# Fitting a nanobody to an SMc04008-like domain

How can a binder cover exposed nonpolar side chains while satisfying the charged groups among them? Burying hydrocarbon is generally favorable, but burying a charge without a partner is costly. This is the problem posed by a mostly helical site on the target, an SMc04008-like domain-containing protein from Pseudomonadota.

Target sequence: MTNSVPAPPMDVDIPDEVAAQAFRRLVRHLRHRHDAENIDLMGLAGFCRNCLADWVQEAGGAEDRDAARRLIYGMDFATWKSRYQGEASEEQLARMKESVAKNADHP

Starting nanobody: EVQLVESGGGLVQPGRSLTLSCAASGFSTDNDFMGWYRQAPGKQRELVAAIFRDFTYYADSVKGRFTISRDNAKNSIYLQMNSLRPEDTALYYCAAEPGGINSPIYWGQGTQVTVSS

Predicted complex (target, then binder):
């Protein structure tokens, strides 16, 4: 086993203005790509649009969960879900469970 | 200590409804995989419904009839079972995976649901 390559630092050194513009671009992209369902994003990367909304709320950007979700989706989440999300399959649920379990630690 | 306590089982006639409850202690239910499993005599234990955050899953045999829900204030999940059929007869278990990867699955003791005319 080799440890010759250090893990990347967890600090993210992106200036606030640049980070804000990039984040808004990400949000617009995810709004456009509604074909990428939240359950599949969770299975792939352990986060989804709702995670972004939670992070916005944690940073103080919204007074409650529904307000944060409206910032991310551009509409009420219940409405967005009814339009663009299907029911989870057993395979999607299993993939999501495995993926989310990996969120706890980093190498 | 993690504990799950089911209640709400019973004997009912076909077409009727029951609500199962599962009270959790020793962990918070708000961010964990939780679900309802059932096991009929001579069959494998099967996942009936699950909830994680804003995602729900239902087995095909119960879609449209059963609804899983969570009440974070009471640290509980529920299974609303409508239009019950004799084939829904089983011992129903609440289950939780409160840890991350490789965490044990915690099981309740089970509550019996019997649907008989």
């Amino acid at each position: 086993m080799t440890n010759s390559v250090p893990a990347p630092p967890m600090d993210v050194d992106i200036p606030d203005e640049v980070a804000a513009q990039a984040f808004r671009r990400l949000v617009r992209h995810l709004r456009h790509r509604h074909d990428a369902e939240n359950i599949d994003l969770m299975g792939l990367a352990g986060f989804c649009r709702n995670c972004l909304a939670d992070w916005v709320q944690e940073a103080g950007g919204a007074e409650d969960r529904d307000a944060a979700r409206r910032l991310i989706y551009g509409m009420d989440f219940a409405t967005w879900k009814s339009r663009y999300q299907g029911e989870a399959s057993e395979e999607q649920l299993a993939r999501m469970k495995e993926s989310v379990a990996k969120n706890a630690d980093h190498p | 200590e993690v504990q799950l306590v089911e209640s709400g089982g019973g004997l009912v006639q076909p077409g009727r409804s029951l609500t199962l409850s599962c009270a959790a202690s020793g962990f918070s239910t708000d961010n964990d995989f939780m679900g309802w499993y059932r096991q009929a005599p001579g069959k494998q234990r099967e996942l009936v419904a699950a909830i994680f955050r804003d995602f729900t899953y239902y087995a095909d045999s119960v879609k449209g009839r059963f609804t899983i829900s969570r009440d974070n204030a009471k640290n509980s999940i529920y299974l609303q079972m409508n239009s019950l059929r004799p084939e829904d007869t089983a011992l129903y278990y609440c289950a939780a995976e409160p840890g991350g990867i490789n965490s044990p699955i915690y099981w309740g003791q089970g509550t019996q649901v019997t649907v008989s005319s």

Numbering is sequential along each chain, without an antibody scheme. Structures and outcomes alike are computed: a model's appraisal of each interface, not an experiment, settles every ranking.

Initially, binder F33 in CDR1 and F52, F55 and Y57 in CDR2 cover a surface that includes target I39, M42, L93 and M96. Binder D54 pairs with target R65 and R69, while CDR3 reaches target K97 and A101. Each variant is made from the running best, and its mutations carry forward only if it ranks higher.

## F55→R and Y57→G

What happens when two CDR2 aromatics become arginine and glycine?

Result: The variant ranks far lower. Before, F55 packs against target N38, I39, M42 and M96, and Y57 against target S89, E90 and L93. Afterward, no reliable pose emerges, plausibly because a charged chain and a bare backbone cannot replace that packing.

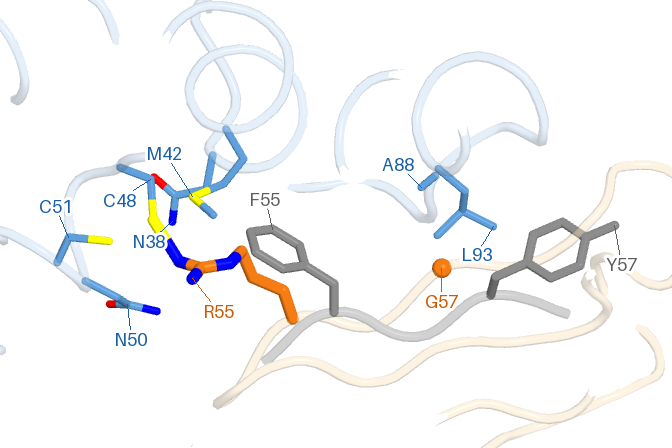
F55→R and Y57→G near target N38, M42 and L93, with old side chains gray, new ones orange and target residues blue. In every panel, a dashed line is a polar contact in that particular model; the text goes by what most predictions agree on, which may be fewer bonds.

## E97→Q

What does exchanging a CDR3 acid for its amide do?

Result: Predicted binding is weaker. Binder E97 forms a salt bridge with target K97, whereas the variant cannot be placed confidently. Glutamine is similar in size, so the missing charge is the likely cause.

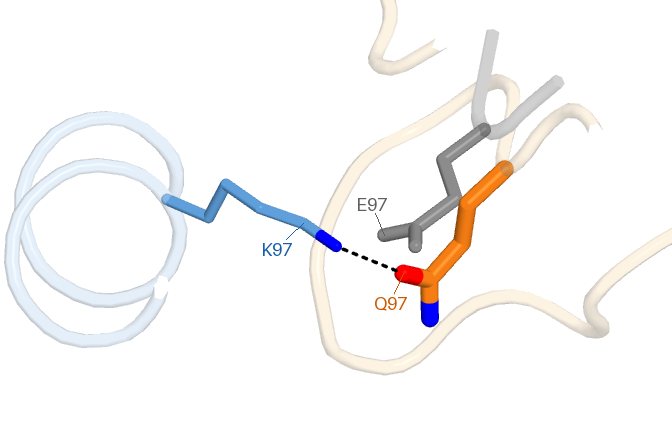
Binder E97→Q beside target K97.

## F33→Q and I101→M

How does a polar CDR1 residue fare alongside a flexible CDR3 methionine?

Result: This is a predicted loss. F33 originally covers target L93, M96 and K97, and I101 meets target A101. The new pose is uncertain, and neither mutation can be blamed alone.

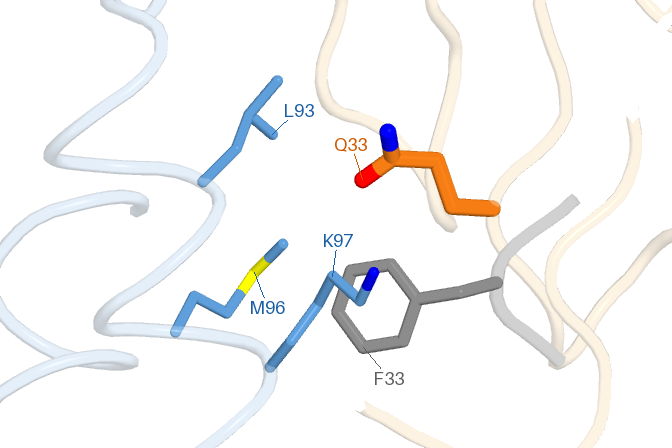
F33→Q beside target L93, M96 and K97.

## F55→L and Y57→R

What follows from putting leucine and arginine in CDR2?

Result: A large predicted loss follows. The original rings span target residues including I39, M42 and L93; their replacements yield no dependable pose. Leucine's smaller surface, arginine's charge, or both may suit this patch poorly.

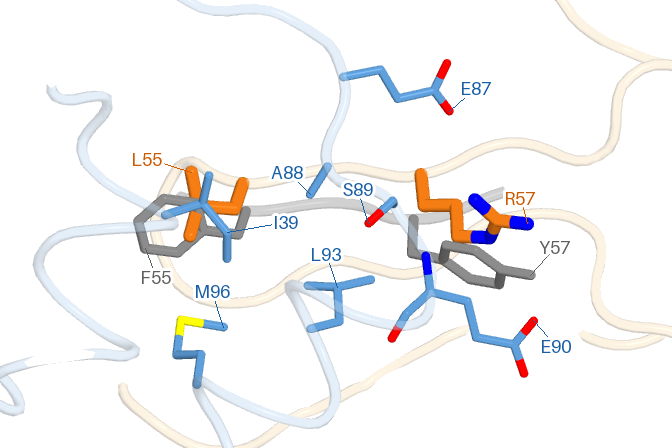
F55→L and Y57→R near target I39, E90, L93 and M96.

## F33→M, T56→E and G100→A

How does one mutation in each CDR affect the ranking?

Result: It is essentially unchanged, so none is kept. M33 retains target L93 but gives up target M96 and K97, and A100 loses glycine's faint touch on target A101. E56 gains a salt bridge to target K81 and a backbone hydrogen bond to target A88, while binder L47 reaches target E90. Gains and losses may cancel.

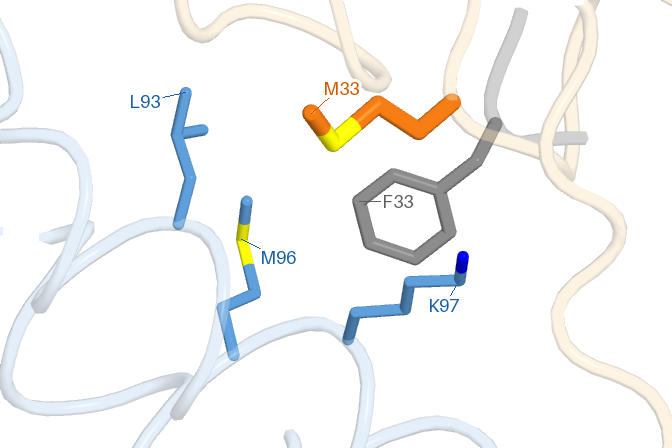
F33→M beside target L93, M96 and K97.

## F33→L and T56→R

What about leucine in CDR1 with a positive charge in CDR2?

Result: The pair is expected to reduce affinity, and its placement is unresolved. Leucine may cover target L93, M96 and K97 less well than the ring does. Arginine, replacing a threonine that grazes target A88, might be repelled by target K81.

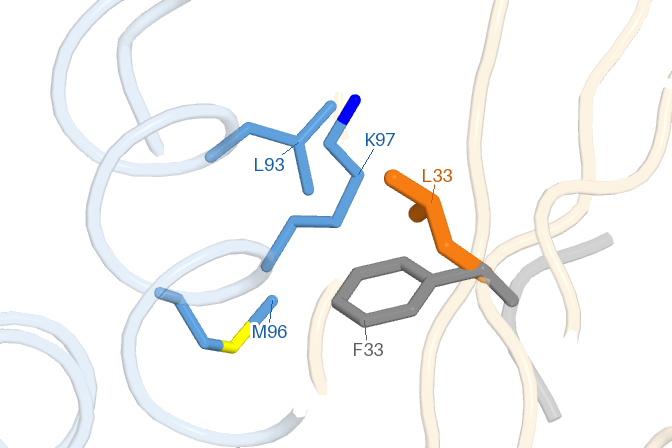
F33→L beside target L93, M96 and K97.

## D30→E, G99→I and I101→P

What comes of lengthening a CDR1 acid while reshaping CDR3?

Result: The variant ranks higher and becomes the running best. I99 packs against target V100 and A101, where glycine has no stable contact. E30 just reaches target R65, P101 touches target A101 more lightly than isoleucine does, and F33 loses target M96. The added nonpolar packing may explain the gain, though the mutations are not separated here.

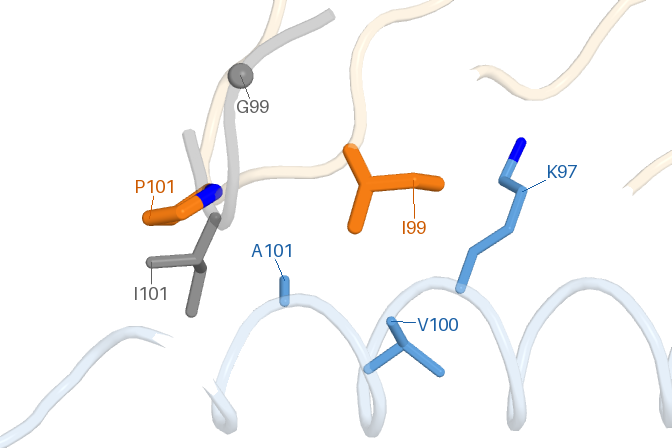
I101→P and G99→I near target K97, V100 and A101.

## F33→W, F55→L and Y57→R

How does a larger CDR1 ring combine with leucine and arginine in CDR2?

Result: Predicted binding is much weaker. Rings that cover target I39, M42, L93 and K97 are replaced, and no convincing pose remains. The CDR2 pair already ranks far lower without W33, so tryptophan's own effect is unknown.

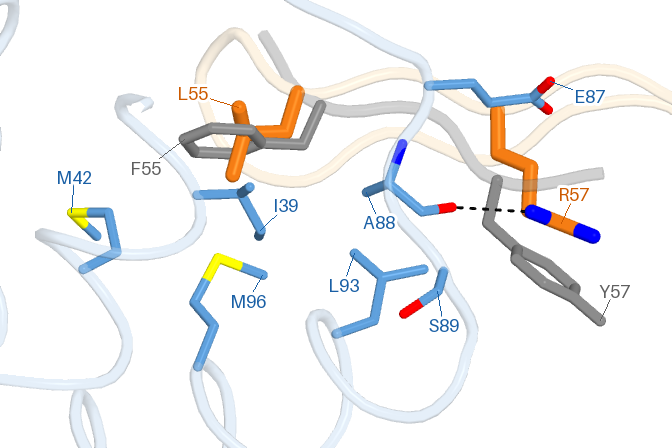
Y57→R and F55→L near target I39, M42, L93 and M96.

## F33→D, F52→L and P101→I

What if two rings become aspartate and leucine, and CDR3 regains an isoleucine?

Result: The variant ranks far lower. D33 forms a salt bridge with target K97 but leaves target L93. L52 keeps target M96 and trades target V100 for L93 and K97, binder R53 gains target M42, and I101 makes no lasting contact. The new contacts apparently cannot offset what is lost, perhaps the broad aromatic faces.

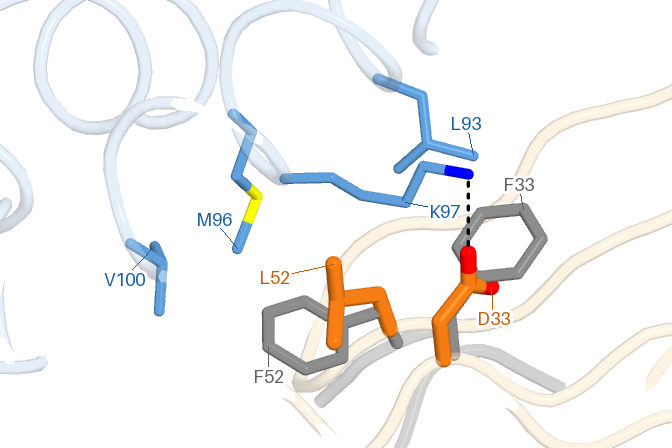
F52→L and F33→D near target L93, M96, K97 and V100.

## Y57→N and G100→M

How do a small CDR2 amide and a long CDR3 side chain fare?

Result: They bring a predicted loss. N57 keeps target L93 and hydrogen-bonds to the backbone of target A88, but lacks tyrosine's packing on target S89 and E90. M100 finds no consistent partner. Binder Y58 and K63 gain polar contacts with target E87, which seem insufficient compensation.

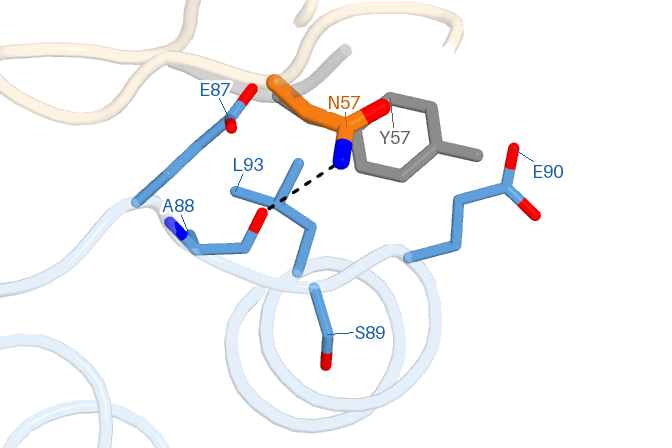
Y57→N beside target A88, S89, E90 and L93.

## Y58→H and G100→I

What do histidine in CDR2 and another isoleucine in CDR3 do?

Result: Predicted binding is stronger, and both join the running best. Where Y58 simply rests against target E87, H58 adds hydrogen bonds, one involving backbone. I100 brushes target A101 and A104, I99 gains target K97, and P101 settles onto target A101, although F55 loses target M96. Polar pairing, closer CDR3 packing, or both could be responsible.

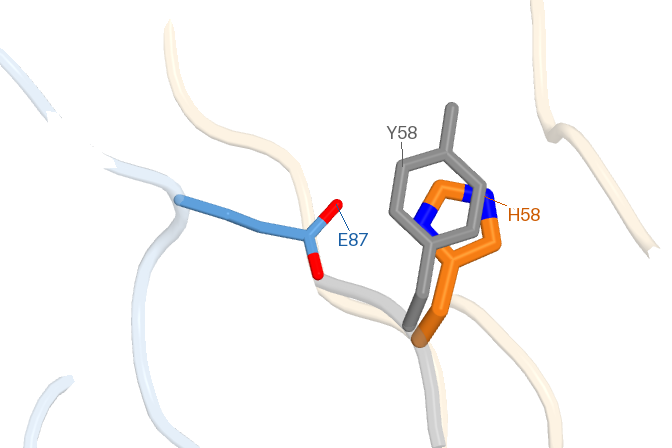
Y58→H beside target E87.

## H58→Y, I99→G and I100→G

What happens when these positions revert to their starting residues?

Result: The predicted loss is large. Position 58 and binder T56 lose their hydrogen bonds to target E87. Neither glycine holds a contact, so I99's packing on target K97, V100 and A101 disappears, though F55 regains target M96. The drop exceeds the preceding gain, suggesting that I99 itself contributes.

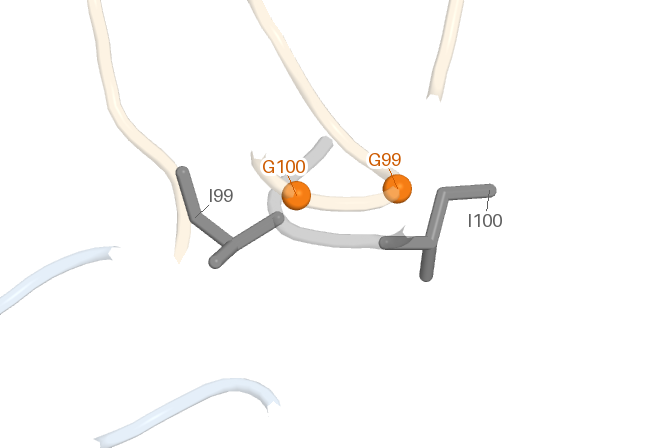
I99→G and I100→G, with the old binder laid onto the new pose and no target residue close enough to draw.

## F33→N and T56→P

How does asparagine in CDR1 combine with proline in CDR2?

Result: The pair is expected to reduce affinity sharply, and no trustworthy pose is found. Beforehand, F33 covers target L93 and K97, while T56 hydrogen-bonds to target E87 and, backbone to backbone, to target A88. Asparagine offers little nonpolar surface, and proline lacks both a hydroxyl and a backbone NH, so either could be disruptive.

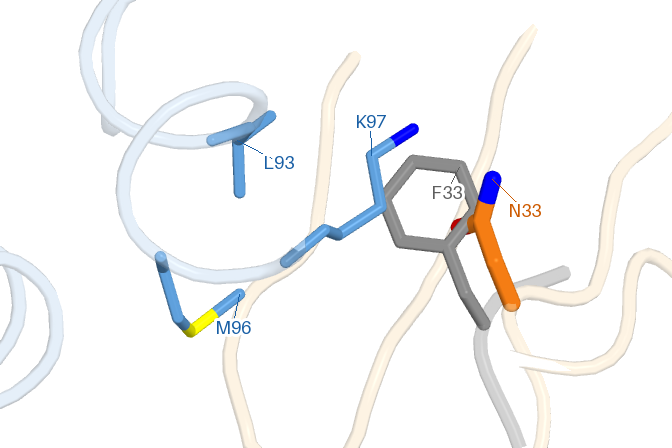
F33→N beside target L93, M96 and K97.

## F52→Y

What does adding a hydroxyl to this CDR2 ring do?

Result: It gives a predicted gain, and Y52 enters the running best. Both rings pack against target M96, and the hydroxyl shows no hydrogen bond to the target, so the contacts leave the gain unexplained.

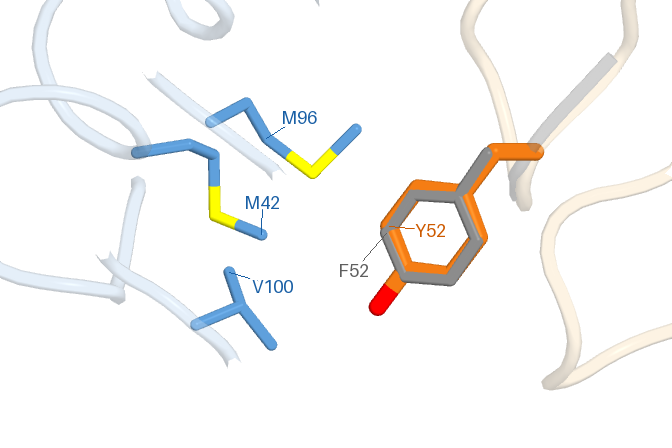
F52→Y near target M42, M96 and V100.

## I100→G and P101→A

What follows from shrinking two neighboring CDR3 residues?

Result: The variant ranks lower. I100's light touches on target A101 and A104 vanish, as does P101's packing on target A101, and I99 loses target K97. A more flexible loop may be harder to hold against the helix.

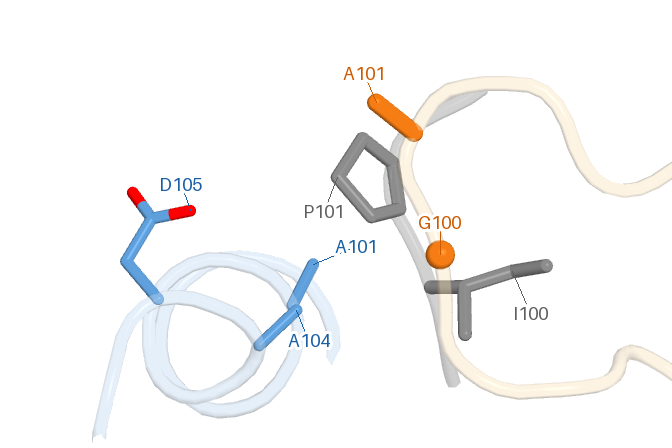
P101→A and I100→G near target A101, A104 and D105.

## I99→L

Does moving the branch point of this CDR3 side chain matter?

Result: The ranking is about level, and I99 stays. Leucine keeps target K97 and V100 but drops target M96 and A101. Nonpolar bulk seems more important here than exact shape.

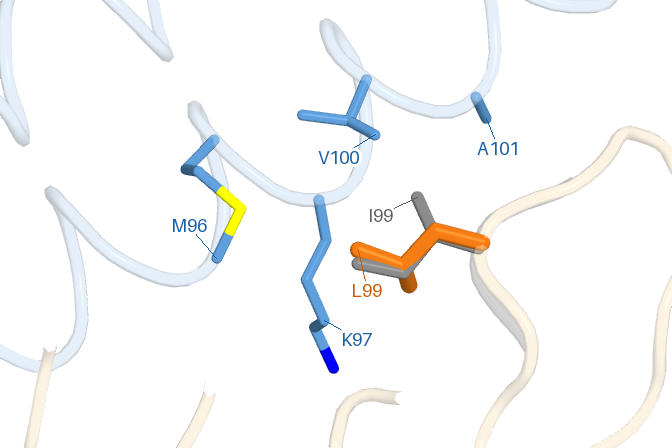
I99→L beside target M96, K97, V100 and A101.

## A50→L

What does enlarging a small CDR2 side chain do?

Result: Predicted binding weakens. L50 packs against target L93, which alanine only grazes, and Y52 and F55 gain some packing. However, F33 loses target L93, and T56 loses its bonds to target E87 and A88. The extra bulk probably displaces established contacts.

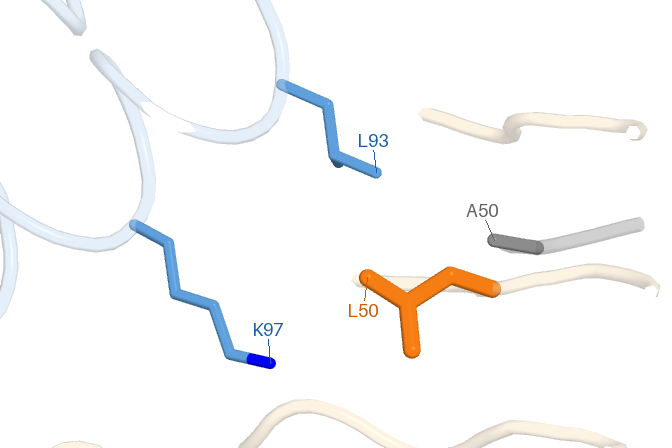
A50→L near target L93 and K97.

## Y52→L, D54→I and I100→Y

How do two aliphatic CDR2 residues fare with a CDR3 tyrosine?

Result: The combination ranks lower. I54 still meets target F77 but forfeits aspartate's salt bridge to target R69 and hydrogen bonds to target N50 and K81. L52 packs on target M96 and K97, Y100 only skims target A101, and T56 loses target E87. The missing polar contacts are a plausible cause, though no mutation is isolated.

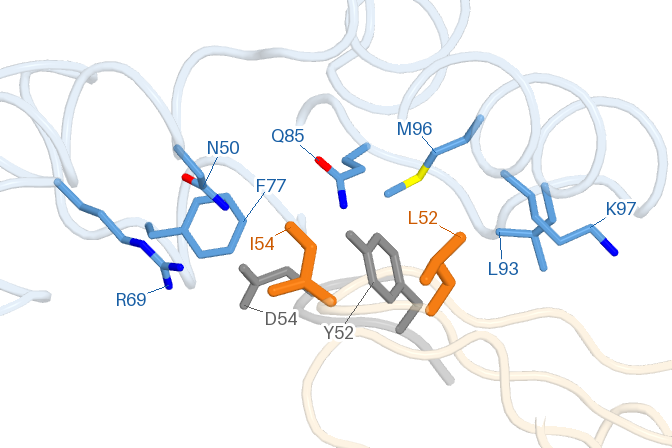
D54→I and Y52→L near target N50, R69, F77, M96 and K97.

## The overall best

The best design carries D30→E, F52→Y, Y58→H, G99→I, G100→I and I101→P. It ranks far higher than the start, and its interface is predicted with moderate confidence.

Final sequence: EVQLVESGGGLVQPGRSLTLSCAASGFSTENDFMGWYRQAPGKQRELVAAIYRDFTYHADSVKGRFTISRDNAKNSIYLQMNSLRPEDTALYYCAAEPIIPNSPIYWGQGTQVTVSS

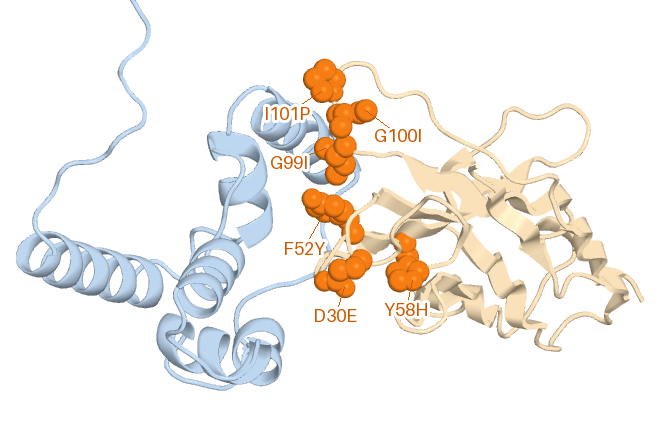
The whole final complex, with the target pale blue, the binder pale orange and side chains that differ from the start as orange spheres.

## What this target wants

The predictions favor an aromatic core: binder F33 against target L93 and K97, Y52 against target M96, F55 against target N38, I39 and M42, and Y57 against target S89, E90 and L93. Methionine at binder position 33 is tolerated in one combination.

Around that core, they favor matched polar groups. Binder acids E30, D54 and E97 pair with target R65, R69 and K97, respectively, while T56 and H58 hydrogen-bond to the target loop at E87. In CDR3, they favor isoleucine or leucine at position 99, followed by I100 and P101.

The predictions disfavor replacing F55 and Y57 together, neutralizing binder E97, and crowding binder position 50 with leucine. Combinations that remove D54, put proline or arginine at binder position 56, or return glycines to CDR3 also rank lower.